# Designing a nanobody against a Campylobacter fetus response regulator

The target is a response regulator transcription factor from Campylobacter fetus.

Target sequence: MRLGKLKGFDILVVEDCYMARTALKLGLKQYCRCYYEASNGSKGIEIFKNHKIDIIITGIHMPLLNGLEMIEDIKKVKPQQSFIVITSYDTL

Starting nanobody, numbered sequentially: DVQLVESGGGLVQAGGSLRLSCAASGFTLDVLVMYWGRQAPGKGREWVSGIIVVTGYAAYASSVKGRFTISRDNAKNTLYLQMNNLKPEDTALYYCVKPDDDIPIIVLGAISDGYWGQGTQVTVSS

Predicted structure:
């Protein structure tokens, strides 16, 4: 996936850490068509259902609905949905 | 057409530092994710550190967190790995990696198929 291809893409970032979510926003928002963010998987699914999302960038360990559960639920609706998963090797 | 050329490796004493460079050609450093992997003799490939290039958001394997820093210079089309407080277990061939563009799930923390450089050797003596 190249940055030049992001300009036509809608991106959803799901991350419970404020610092990480802010860092991703500052770098990605200017390069994509629409930028969405959520602090947990439940809010992530809500945004996914209400908007066309081309790429979801998500952490794993989040309160309420974790990133793996969110991915599984979204893939039931859109099996070809693209994800970038941010995780620690030690937790997987 | 895609080429990744790592450099900056060498022999260093434990506790020392090295800065690895990965010069990219055949594409611009406008990819979403790049990472460093390493392979010690007789062992499998290990994911070391990755970056969402546009943001500078970085992730690290627990074995290197706090000691290594991934970064990039888009003007030089180059990815970096600053390695501090090196340990003998860091001895490995270090690779710069560009994941394939068509992978639907990229895990920032896992080895993936893609374009790999030839590697640069880092040897840490006690």
């Amino acid at each position: 996936m190249r940055l030049g291809k992001l300009k036509g893409f809608d991106i959803l970032v799901v991350e419970d850490c404020y610092m990480a979510r802010t860092a991703l926003k500052l770098g990605l928002k200017q390069y994509c068509r629409c930028y969405y963010e959520a602090s947990n998987g439940s809010k992530g699914i809500e945004i996914f259902k209400n908007h066309k999302i081309d790429i979801i960038i998500t952490g794993i360990h989040m309160p309420l609905l974790n990133g793996l559960e969110m991915i599984e639920d979204i893939k039931k609706v859109k099996p070809q949905q693209s994800f970038i998963v941010i995780t620690s090797y030690d937790t997987l | 057409d895609v080429q990744l050329v790592e450099s900056g490796g060498g022999l260093v004493q434990a506790g020392g530092s090295l800065r690895l460079s990965c010069a990219a050609s055949g594409f611009t450093l406008d990819v979403l994710v790049m990472y460093w992997g390493r392979q010690a003799p007789g062992k499998g490939r290990e994911w070391v550190s990755g970056i969402i290039v546009v943001t500078g958001y970085a992730a690290y394997a627990s074995s290197v967190k706090g000691r290594f820093t991934i970064s990039r210079d888009n003007a030089k089309n180059t990815l970096y790995l600053q390695m501090n407080n090196l340990k003998p277990e860091d001895t490995a061939l270090y690779y710069c990696v560009k994941p394939d563009d068509d992978i639907p799930i990229i895990v920032l923390g896992a080895i993936s198929d893609g374009y790999w450089g030839q590697g640069t050797q880092v040897t840490v003596s006690s």

All structures and binding outcomes here are computer predictions, not measurements.

## Design 1: D30F

Swapping in D30F is predicted to leave the nanobody an equally good binder. The starting design has no reliable pose, whereas F30, in CDR1, lies against target L3 and Y31. These plausible contacts bring no clear gain, so the starting design remains the current lead.

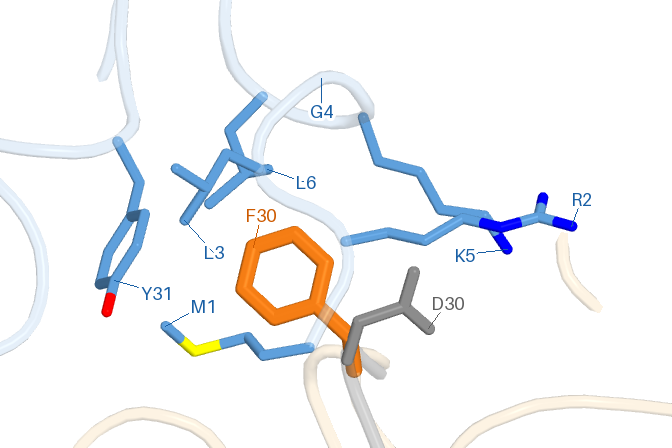
D30F near target L3 and Y31, with the old side chain gray, the new one orange and target residues blue. In every panel, a dashed line is a polar contact in that particular model; the discussion ignores those that don't recur across predictions.

## Design 2: D30E

In the model, D30E renders the binder no more or less sticky toward the target. Glutamate keeps the negative charge on a longer side chain, and the pose stays uncertain.

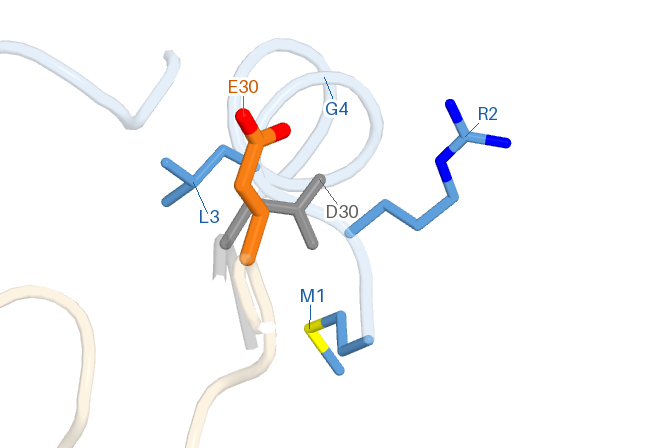
D30E with target M1, R2, L3 and G4.

## Design 3: L32Y

The predicted effect of L32Y is neutral for binding. This CDR1 mutation trades leucine for a larger, more polar ring without settling the pose, and it is not kept.

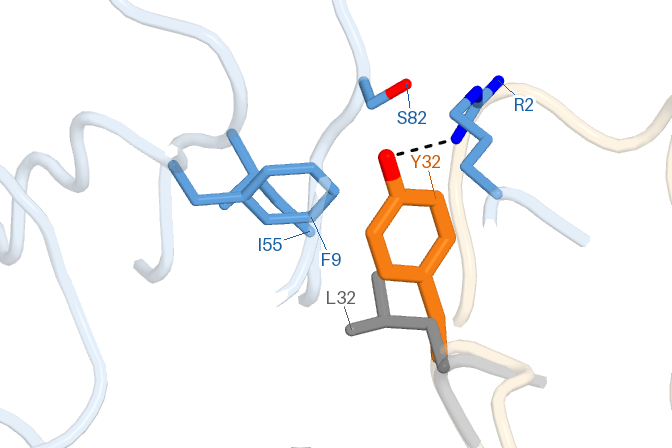
L32Y near target F9, I55 and S82, with the old binder overlaid on the new pose.

## Design 4: D30W/I106M/L108V

Swapping in D30W/I106M/L108V is expected to give a weaker binder. CDR1 gains a bulky ring and two hydrophobic CDR3 residues change shape, but there is no dependable pose to explain the loss.

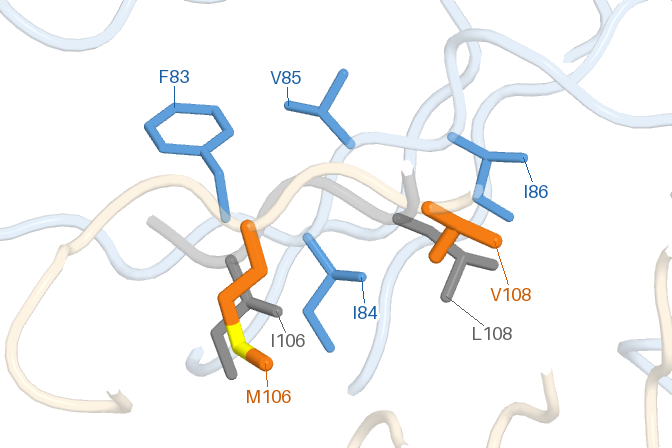
I106M and L108V beside target F83, I84, V85 and I86.

## Design 5: V31I/L32W/I105R

V31I/L32W/I105R makes the modelled binder less sticky. It enlarges two CDR1 side chains and puts a charge at a hydrophobic CDR3 position. With the pose still unresolved, the cost cannot be traced to any one change.

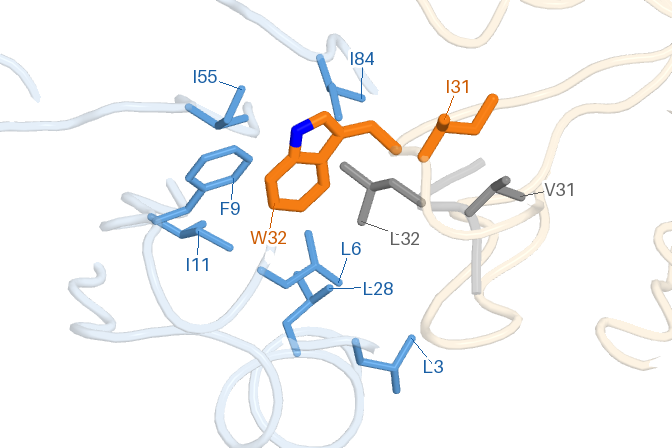
V31I and L32W near target L3, L6, F9 and I55.

## Design 6: D30E/Y57S/I105V

For D30E/Y57S/I105V, the computed effect on binding is unfavorable. D30E alone is neutral, so suspicion falls on the smaller side chains at binder positions 57 and 105, though no reliable contacts confirm this. The starting design is still the current lead.

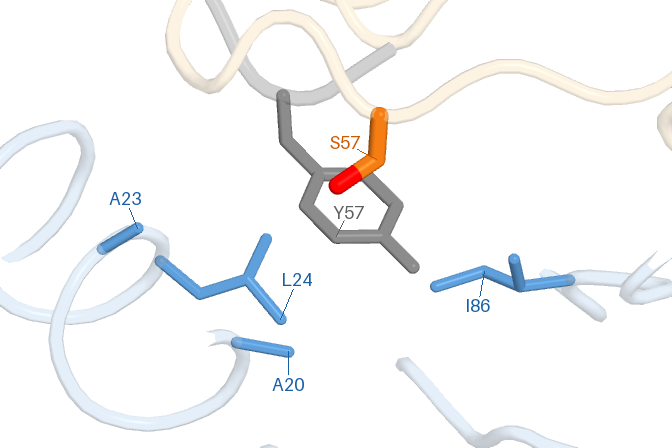
Y57S with target A20, A23, L24 and I86.

## Design 7: V53W/T55M/P104T

Introducing V53W/T55M/P104T is predicted to yield a stronger binder, which becomes the current lead. A defined pose now emerges. In CDR2, M55 rests on target helix residues L24, G27 and L28, a nonpolar patch suited to flexible methionine, while W53 makes no lasting contact.

In CDR3, T104 hydrogen-bonds to target K75, sits against target Q80 and pairs its backbone with that of target F83. M55 and T104 are plausible contributors, but neither is tested alone.

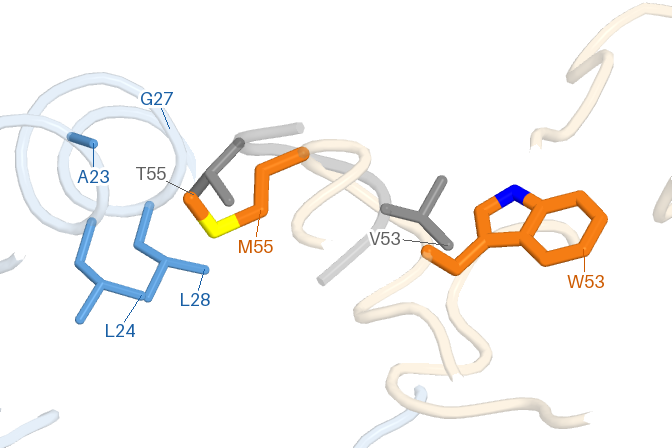
T55M and V53W, with target A23, L24, G27 and L28.

## Design 8: V54N/Y57I/T104H

V54N/Y57I/T104H leaves predicted stickiness about the same. Binder position 54 loses its contact with target Y31. I57 keeps target L24 but exchanges I86 and T91 for G27, L28 and L92. H104 hydrogen-bonds to the backbone of target Q80 instead of to K75, and still pairs with F83.

The pose shifts: binder I52 and L108 reach target I84 and binder W53 reaches target L6, while binder M55 leaves target L24 and G27. Gains and losses may cancel, and the current lead stands.

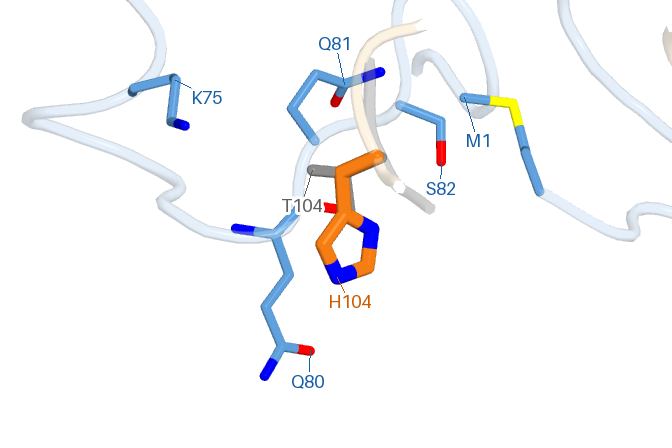
T104H near target K75, Q80, Q81 and S82.

## Design 9: Y57W

The predicted effect of Y57W is unfavorable for binding. Like tyrosine, tryptophan touches target L24 and I86, but it trades T91 for Y89 and L92. Because the mutation comes alone, the loss belongs to this position: the larger ring probably fits less well, despite its reach.

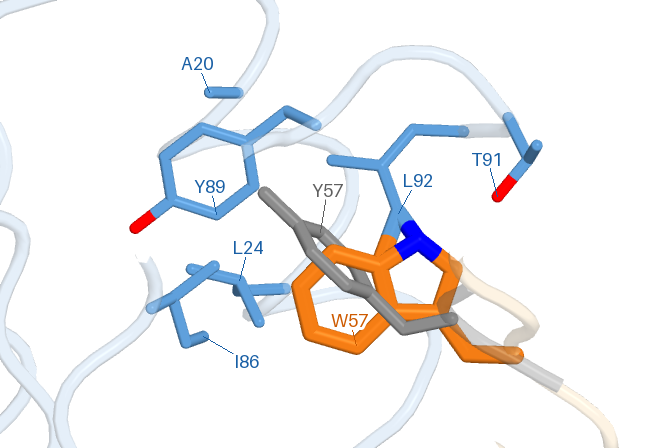
Y57W among target L24, I86, Y89, T91 and L92.

## Design 10: M55V/Y57F/T104P

Swapping in M55V/Y57F/T104P is expected to leave a weaker binder. The shorter V55 keeps target G27 and G27's neighbor L28 but misses L24. F57 exchanges target T91 for A20 and Y89. P104 retains the backbone bond to target F83 but loses the K75 hydrogen bond and the Q80 contact.

A new backbone bond between binder L108 and target T87 apparently cannot compensate. The shorter reach at position 55 or either missing hydroxyl could be responsible.

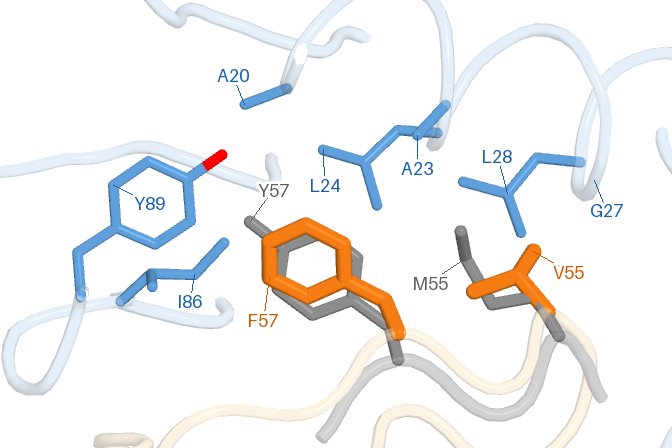
M55V and Y57F with target L24, G27, L28, I86 and Y89.

## Design 11: D101S/D102P/L108Q

In the model, D101S/D102P/L108Q renders the binder far less sticky, with no reliable pose. In the current lead, D101 forms a salt bridge with target R2, D102 has no stable partner, and L108 lies on target I86 while pairing with the backbone of target V85. Removing the charge, stiffening the loop with proline, or placing a polar amide on a hydrophobic surface might each do harm.

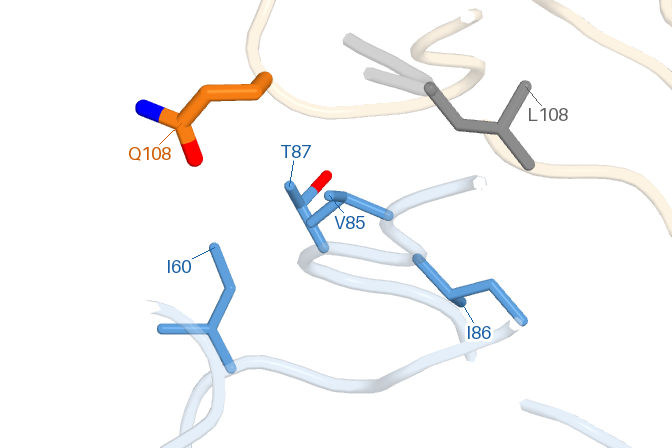
L108Q near target V85, I86 and T87, with the variant overlaid on the earlier design's pose.

## Design 12: G56Y

For G56Y, the computed effect on binding is neutral. Glycine has no lasting contact, whereas tyrosine covers target G27. Binder Y57 gains a hydrogen bond to the backbone of target S88 and binder K65 meets target D90, but binder M55 loses target L24 and G27. The ring seems to compete with its neighbor for the same surface, and design 7 remains the current lead.

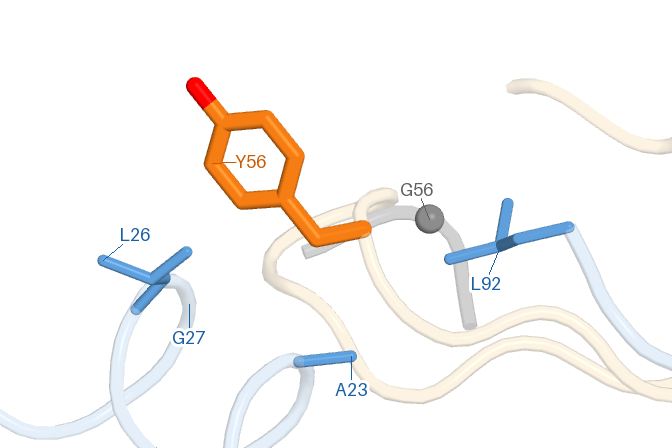
G56Y beside target A23, L26, G27 and L92.

## Design 13: V31I

Swapping in V31I is predicted to make a stronger binder, and it is carried forward. Neither valine nor isoleucine touches the target consistently at this CDR1 position, so the contacts do not explain the gain. V31I also appears in design 5, which shows how a useful mutation can hide in an unfavorable combination or a different background.

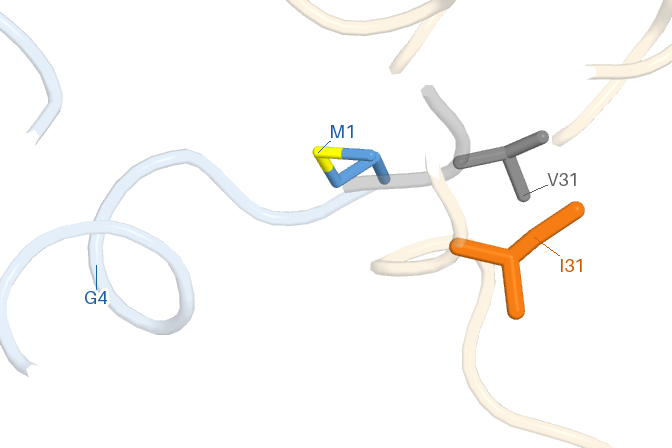
V31I with target M1 and G4.

## Design 14: D30I/V107F/G109T

D30I/V107F/G109T renders the modelled binder stickier, giving a new current lead. D30 only grazes target M1, R2 and K5, whereas I30 settles against M1, K5, L6 and F9, a largely hydrophobic group. Binder I31 now reaches target M1 too.

In CDR3, F107 keeps valine's contact with target V85, and T109 meets target S88 where glycine has no regular partner. Added packing is a reasonable explanation, though the credit cannot be divided.

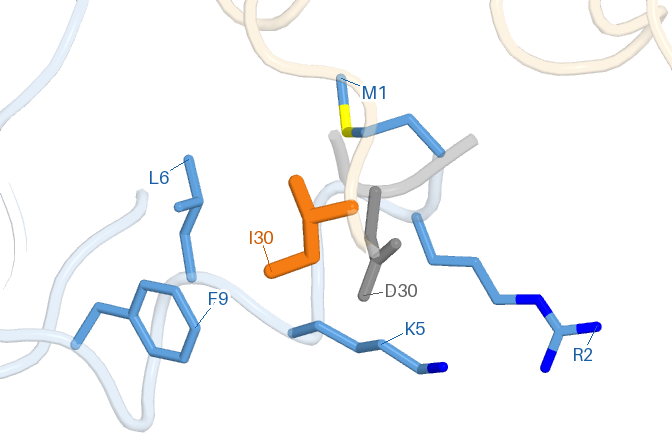
D30I among target M1, R2, K5, L6 and F9.

## Design 15: T28D/I106V

The predicted effect of T28D/I106V is favorable for binding, and both mutations join the current lead. Binder position 28 has no stable contact before or after, and V106 makes the same backbone bonds as isoleucine to target F83 and V85.

The pose shifts, however. Binder Y57 gains contact with target L24 and I86, and binder L108 with target I86. Binder I30, L32 and V54 lose target F9, I55 and L6, respectively. The benefit may come indirectly from this reseating.

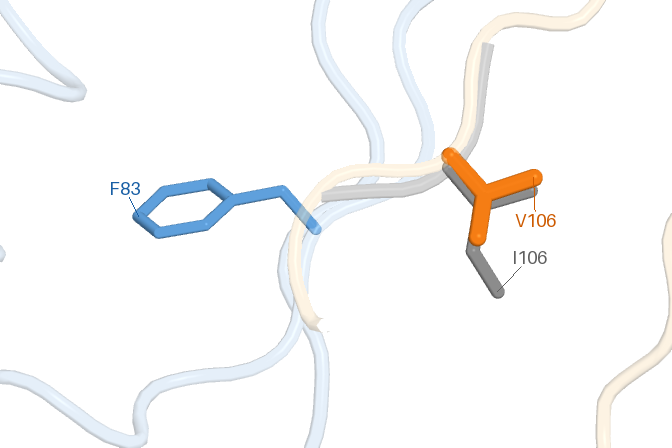
I106V beside target F83.

## Design 16: D101T/V106I/S112Y

Swapping in D101T/V106I/S112Y is expected to leave a far weaker binder, so the current lead stands. Binder positions 101 and 112 lack lasting contacts in both designs, and I106 keeps the backbone bonds to target F83 and V85. These contacts do not explain the large loss, although the pose moves, perhaps because CDR3 changes shape.

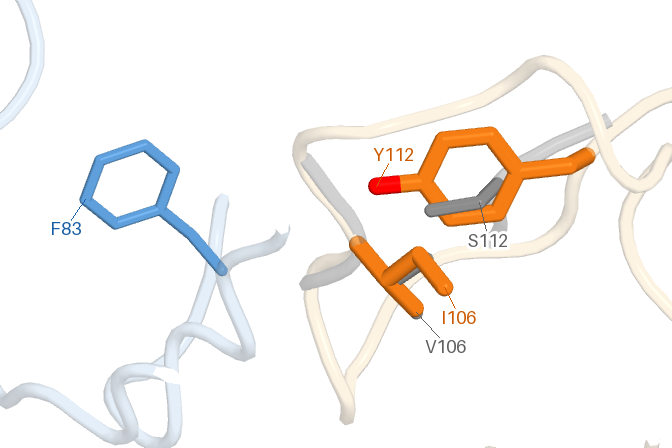
V106I and S112Y, with target F83.

## The final design

The best design overall is design 15, which carries T28D/D30I/V31I/V53W/T55M/P104T/I106V/V107F/G109T. It is predicted to bind far better than the starting nanobody, with a confidently modelled interface.

Final sequence: DVQLVESGGGLVQAGGSLRLSCAASGFDLIILVMYWGRQAPGKGREWVSGIIWVMGYAAYASSVKGRFTISRDNAKNTLYLQMNNLKPEDTALYYCVKPDDDITIVFLTAISDGYWGQGTQVTVSS

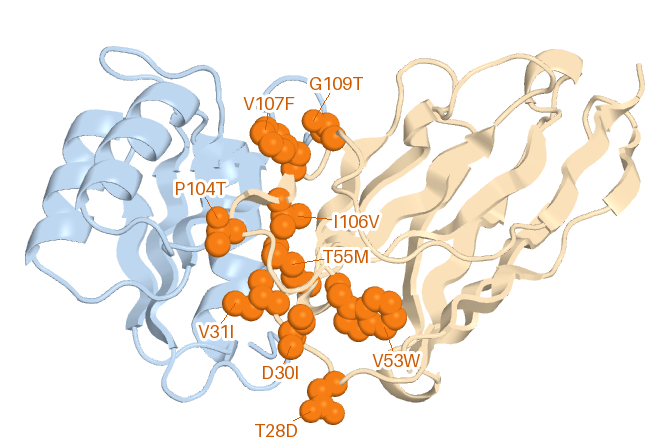
The final complex, with the target pale blue, the binder pale orange and side chains that differ from the start as orange spheres.

## What this target wants from a binder

The predictions favor a CDR3 that pairs with a target strand, with the backbone of binder T104, V106 and L108 hydrogen-bonding to target F83 and V85. Hydrophobic side chains surround this pairing: I105 on target I71, K75 and F83, F107 on target V85, and L108 on target I86. Small polar residues sit at the ends, where T104 hydrogen-bonds to target K75 and T109 touches target T87.

In CDR2, they favor a long, flexible nonpolar residue at position 55, against target L24, G27 and L28. Tyrosine suits position 57, where it lies on target L24 and I86 and hydrogen-bonds to T91. Aliphatic residues complete the interface: binder V54 on target Y31, binder V33 on target I84, and binder I31 on target L3, L6 and I55.

The predictions argue against tryptophan at binder position 57 and show no gain from tyrosine at 56. Less certainly, because these mutations come in groups, they discourage shortening M55, restoring proline at 104, or placing polar side chains at 105 and 108. Both of the largest predicted losses come from triple mutations in CDR3, so even the residues of that loop that make no target contact deserve caution.